# Reading a minibinder interface with a STAS/SEC14 domain protein

A tryptophan on a helix near the end of the target chain marks this binding site, alongside a largely hydrophobic strand and several glutamates. The target is a STAS/SEC14 domain-containing protein from Hymenobacter, and the binder is a helical miniprotein of 65 residues. All structures here are modelled, and all binding effects are predicted from them rather than measured.

Target sequence: MTHSSVNEHPASVRTTLFERPFLTLTYDEDNRWLHAQWRGHLTLEAVREGSEEVLALVRTHRYQRLLNDNTRVTELGLSEEQQAGYQIMHLLFEAGLHYLAWIYAPVPQGRSYAENSVAVAGWPLILTFEEYETAAEWLRQAP

Starting binder: GLTRAEHFVAGFRAFAEVQKRHGGTVERVERVFRQIVNQVRDSLPPEEAADAIAAIRRLFEEAVA

Residues named below belong to the binder if numbered up to 65, and otherwise to the target. Each mutant is compared with the reference, the best design so far.

1. Is R31D+D42R affinity-enhancing, affinity-reducing or neutral? On the binder's second helix, Arg31 hydrogen-bonds to Thr128 but lies near the positive Arg111, while Asp42 grazes Ala121 and Gly122. The prediction is affinity-enhancing, and this mutant becomes the reference. Arg42 bonds to the Ala119 backbone and rests against Val120, while Asp31 hardly meets Arg111. Either the longer reach or relief of repulsion could contribute.

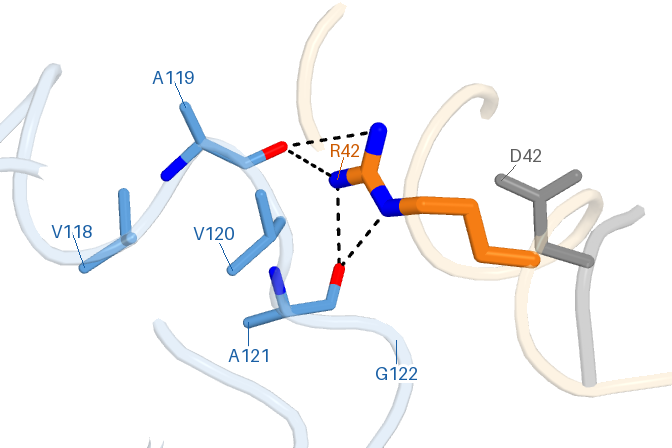
D42R near target residues Ala119 to Gly122, with the old side chain gray, the new one orange and the target's residues blue. Only one of the repeated predictions is pictured each time, with dashes for its possible hydrogen bonds; the discussion ignores those that don't recur across predictions.

2. Gain, loss or no change from A10S, where the first helix leans on Pro143? No change is predicted. Ser10 finds no lasting partner, which suggests that this small contact is dispensable.

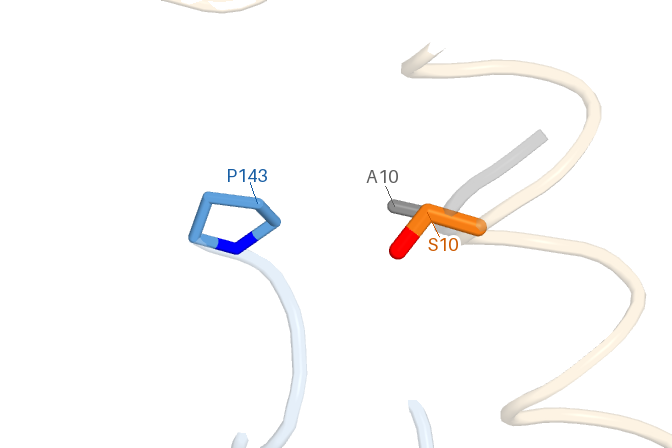
A10S beside the target's Pro143.

3. Is R4N+R28S+R42L neutral for binding? Arg4 lies against Phe93 and Trp123, while Arg28 and Arg42 bond to the backbones of Thr128 and Ala119, respectively. No, it is predicted to be detrimental. Asn4 keeps Trp123, Ser28 disengages, and Leu42 shifts to Gly122. The lost backbone bonds may explain the cost, though no single mutation can be blamed.

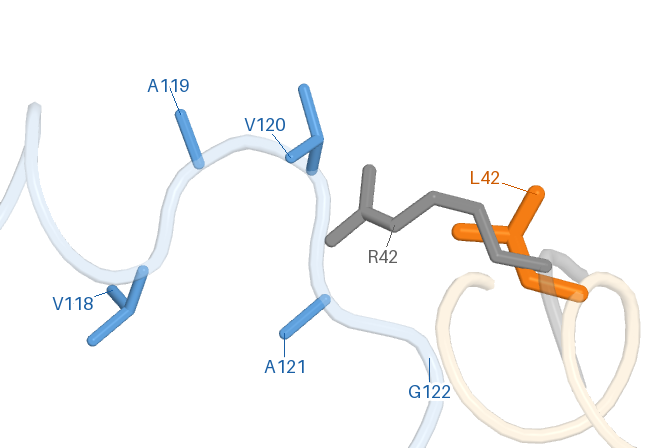
R42L with target residues Val118 to Gly122.

4. Would R28Q alone, replacing the arginine that bonds to the Thr128 backbone, make binding worse or better? Neither, by the calculation. Gln28 only brushes Glu130, so that backbone bond seems inessential by itself.

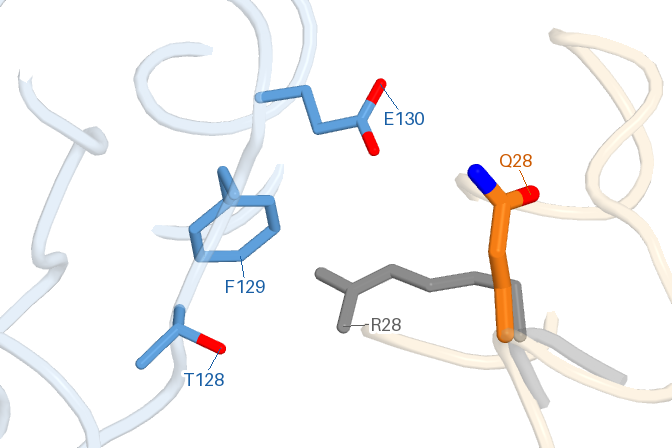
R28Q near the target's Thr128, Phe129 and Glu130.

5. How would you classify L2R+H7S+F8R: enhancing, reducing or neutral? Leu2, in a loop, touches Pro143. On the first helix, His7 contacts His98 and Trp123 and bonds to Tyr99, while Phe8 meets Trp123 and Leu125. It is computed to be neutral. Arg2 keeps Pro143 and Ser7 contributes little, but a new bond from Arg8 to the Gly122 backbone may compensate.

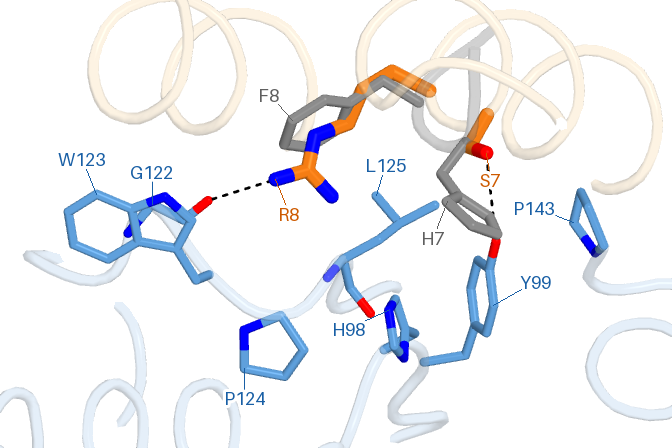
H7S and F8R among target residues including Tyr99, Gly122, Trp123 and Leu125.

6. Does R4I+A10P+Q39A bring a gain, a loss or no change? Arg4 touches Phe93 and Trp123, Ala10 touches Pro143, and Gln39, on the second helix, bonds to the strand backbone at Ile126. A loss is predicted. Ile4 and Pro10 retain Trp123 and Pro143, but Ala39 falls short of the strand. That gap may matter, as may proline's tendency to disrupt a helix.

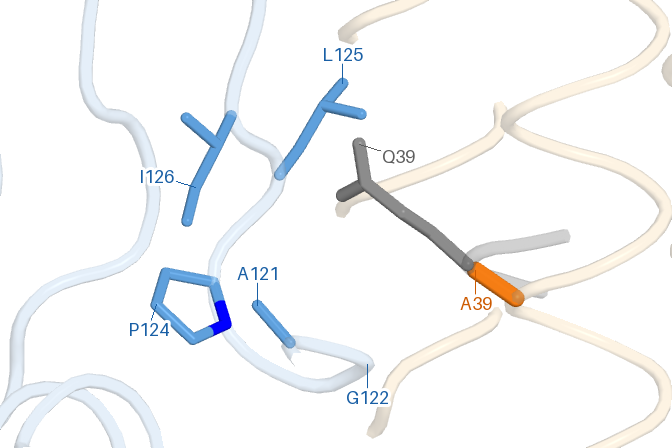
Q39A near the target's Gly122 and Ile126.

7. Is V18Q+S43Y a neutral change? Val18 nestles among Thr134, Glu137 and Trp138 on the target helix, and Ser43 bonds to the loop backbone at Gly122 and Trp123. No, it is modelled as detrimental. Gln18 bonds to Thr134 and Glu137 but leaves Trp138, and Tyr43 touches Gly122 without serine's bonds. The new polar contacts apparently fail to repay those losses.

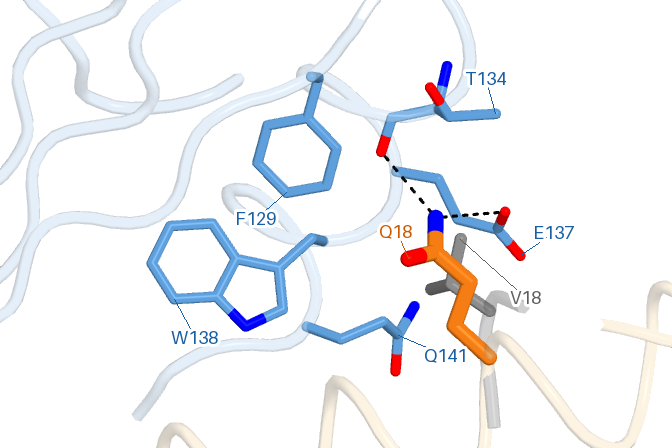
V18Q beside the target's Thr134, Glu137 and Trp138.

8. Would G11M+I36V+R42Y bind worse or better? The Gly11 backbone bonds to Trp138, Ile36 touches Leu125, and Arg42 engages Ala119 and Val120. Neither, the prediction says. Met11 keeps its backbone bond and spreads across Tyr99, Leu125, Trp138, Gln141 and Ala142. Val36 skims Leu127, and Tyr42 retains Val120 but loses the Ala119 bond, so gains and losses may cancel.

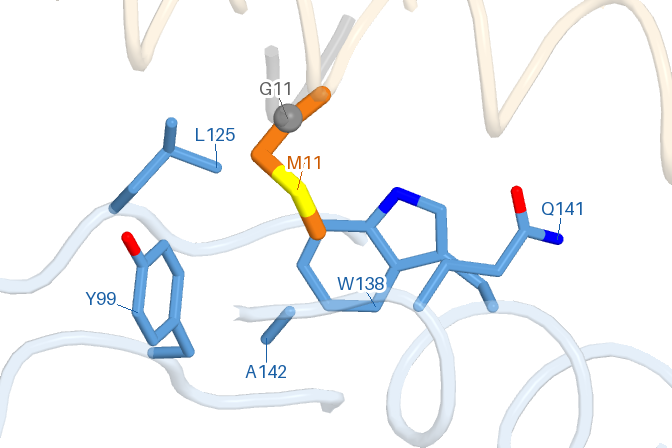
G11M amid the target's Tyr99, Leu125, Trp138, Gln141 and Ala142.

9. Does V18K+R42F enhance affinity, reduce it or leave it alone? Val18 sits against the helix bearing Trp138, and Arg42 holds the Ala119 backbone. Predicted affinity falls sharply. Lys18 forms a salt bridge with Glu137 but gives up Thr134 and Trp138, Phe42 merely rests on Ala121, and Phe15 loses Phe129. A charge pair seems a poor exchange for the lost packing and backbone bond.

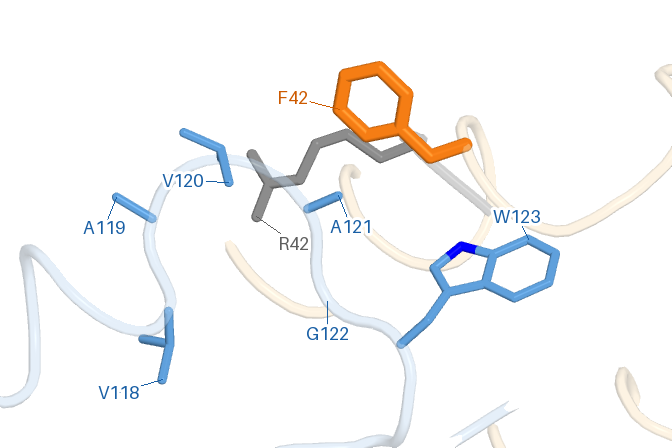
R42F with target residues Val118 to Trp123.

10. Gain, loss or no change from Q35M+S43N? Gln35 scarcely reaches Val118 and Thr128, while Ser43 bonds to the backbone of Gly122 and Trp123. No change is expected. Met35 settles against Leu127, perhaps offsetting the bonds missing from Asn43, which still touches Gly122.

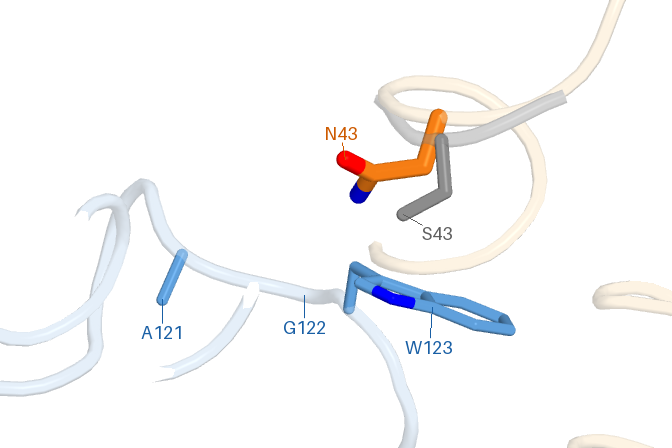
S43N beside the target's Ala121, Gly122 and Trp123.

11. Is A14K+E17Q+Q39S neutral? Ala14 rests on Gln141, Glu17 grazes it, and Gln39 bonds to the Ile126 backbone. No, the computed effect is detrimental. Lys14 adds a bond to the Gln141 backbone and Gln17 stays peripheral, but Ser39 loses the strand. Shortening residue 39 is again a plausible cause, though it is not isolated.

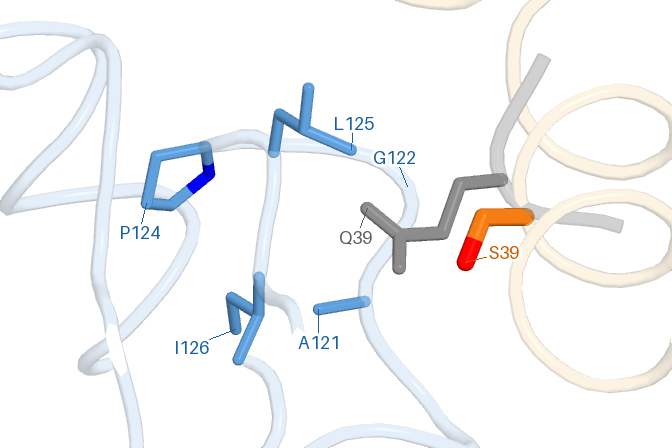
Q39S near the target's Ala121, Gly122 and Ile126.

12. Would Q35E+Q39K, replacing the loosely engaged Gln35 and the strand-bonded Gln39, make binding worse or better? Neither is predicted. Both new residues make only glancing contact, and Arg42 loses its Ala119 bond. The contacts do not explain this tolerance, which cautions against calling either backbone bond essential.

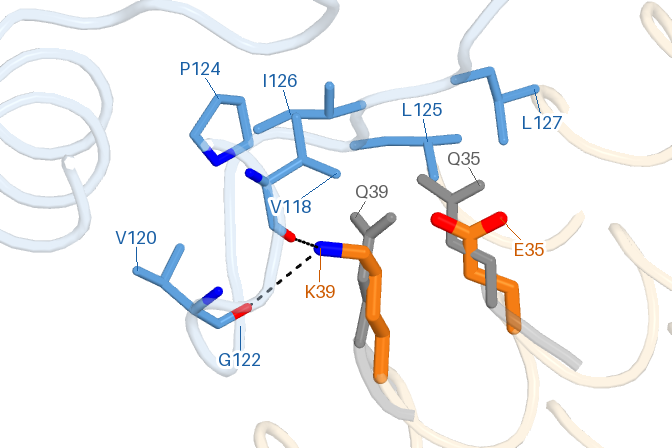
Q35E and Q39K near the target's Val118, Gly122 and Ile126.

13. Is I36V alone, trimming a side chain that lies on Leu125, enhancing, reducing or neutral? It is predicted to enhance affinity, and joins R31D+D42R in the reference. Val36 still meets Leu125. The smaller residue may fit more comfortably, but the contacts offer no clear reason.

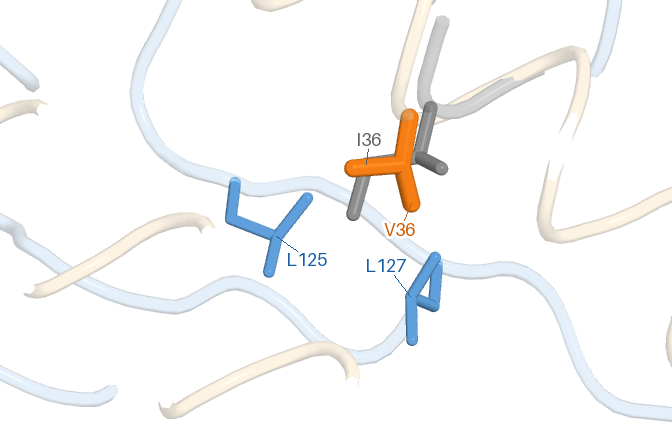
I36V against the target's Leu125 and Leu127.

14. Does A10I+R42Y give a gain, a loss or no change? Ala10 touches Pro143, while Arg42 bonds to Ala119 and contacts Val120 and Gly122. A large loss is predicted. Ile10 keeps Pro143, but Tyr42 hardly engages, and His7 and Ala14 each shed a contact. Losing arginine probably contributes, although mutant 8 tolerates Tyr42 in different company.

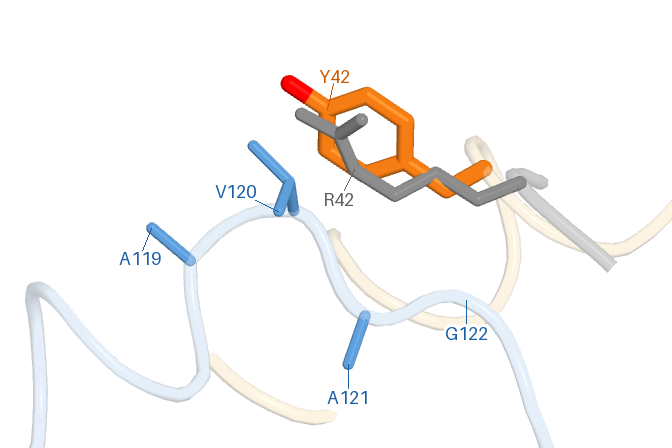
R42Y with target residues Ala119 to Gly122.

15. Is D31R neutral, given that Asp31 now has no steady partner? Yes, it is predicted to be neutral. Arg31 again approaches Arg111, a repulsion perhaps balanced by a salt bridge from Arg28 to Glu130. This points to D42R as the likelier source of the gain in mutant 1.

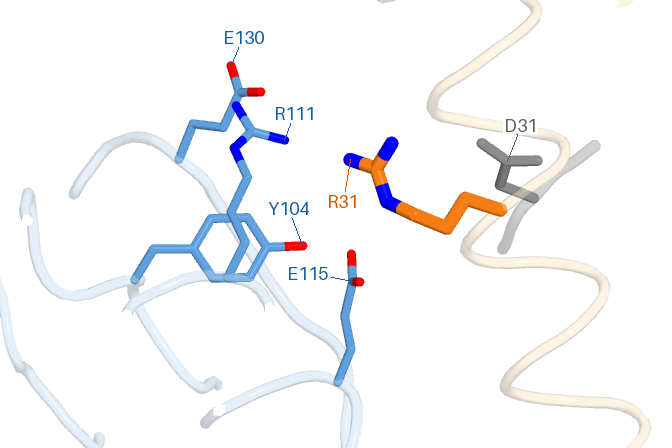
D31R near the target's Tyr104, Arg111, Glu115 and Glu130.

16. Would F15V, removing a ring that lies on the strand's Leu127 and Phe129, make binding worse or better? Neither, as modelled. Val15 keeps both partners and also reaches Trp138, so a smaller hydrophobic residue appears sufficient.

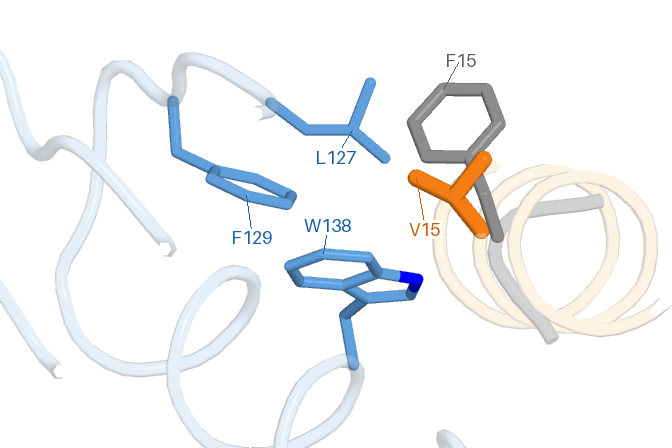
F15V among the target's Leu127, Phe129 and Trp138.

17. Where does R21I fall: enhancing, reducing or neutral? Arg21 forms a salt bridge with Glu137 and a hydrogen bond with Gln141. The prediction is neutral. Ile21 only skims Gln141, so those polar links may add little, perhaps because water competes for them.

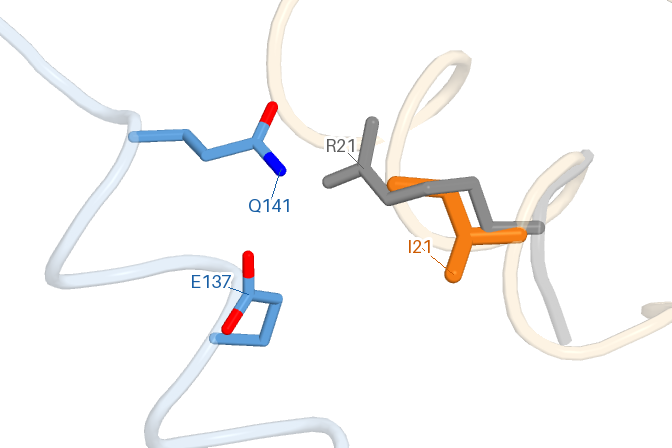
R21I beside the target's Glu137 and Gln141.

18. Gain, loss or no change from A14I+D31R+V32G? Ala14 touches Gln141, Asp31 is unengaged, and Val32 rests on Leu127. A gain is predicted, and all three mutations are kept. Ile14 reaches Trp138 as well as Gln141, while Gly32 nearly leaves Leu127. Arg31 now bonds to Tyr104 and Thr128 and pairs with Glu130. Since D31R alone is neutral, glycine may make room for the arginine, or Ile14 may supply the benefit.

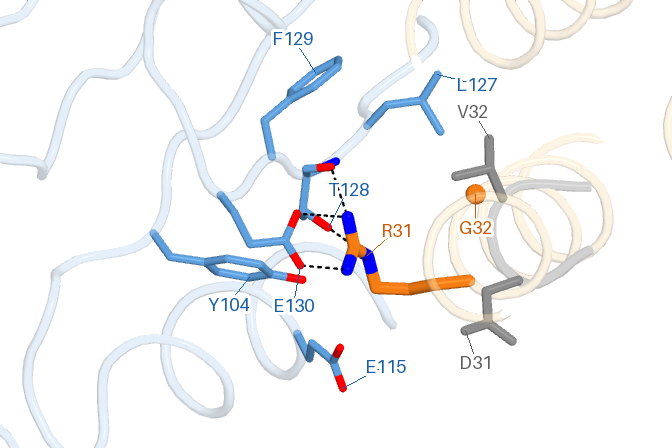
D31R and V32G near the target's Tyr104, Leu127, Thr128 and Glu130.

Mutant 18 is the best of the series, with predicted binding far better than the start. It carries A14I+V32G+I36V+D42R, with position 31 back at its original arginine.

Final binder: GLTRAEHFVAGFRIFAEVQKRHGGTVERVERGFRQVVNQVRRSLPPEEAADAIAAIRRLFEEAVA

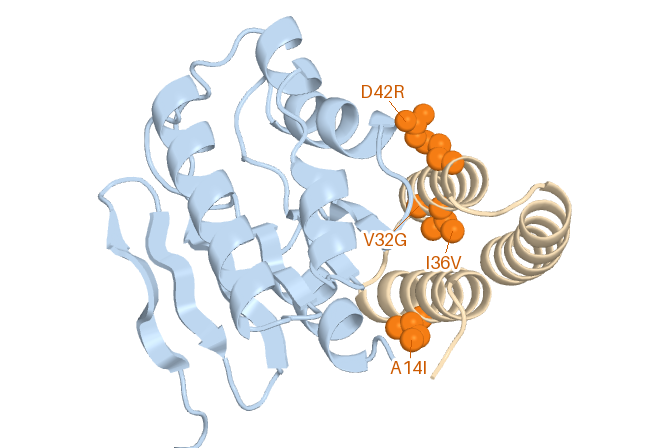
The final complex, with the target pale blue, the binder pale orange and side chains that differ from the start as orange spheres.

What does this target want? The predictions favor a hydrophobic center, with binder positions 8, 14, 15, 18 and 36 covering Trp123, Leu125, Leu127, Phe129 and the Trp138 helix. Bulk is not always needed: valine suffices at 15 and outranks isoleucine at 36. Around this center they favor polar side chains that reach the target backbone, especially Arg42, along with Gln39. Arg31 pairs with Glu130 in the design that also has Gly32 and Ile14.

The predictions disfavor combinations that put a polar or charged residue at 18, a short one at 39 or proline in the first helix, and usually those with leucine or an aromatic residue at 42. Each warning comes from mutations made together, so it is a tendency rather than a rule for one position.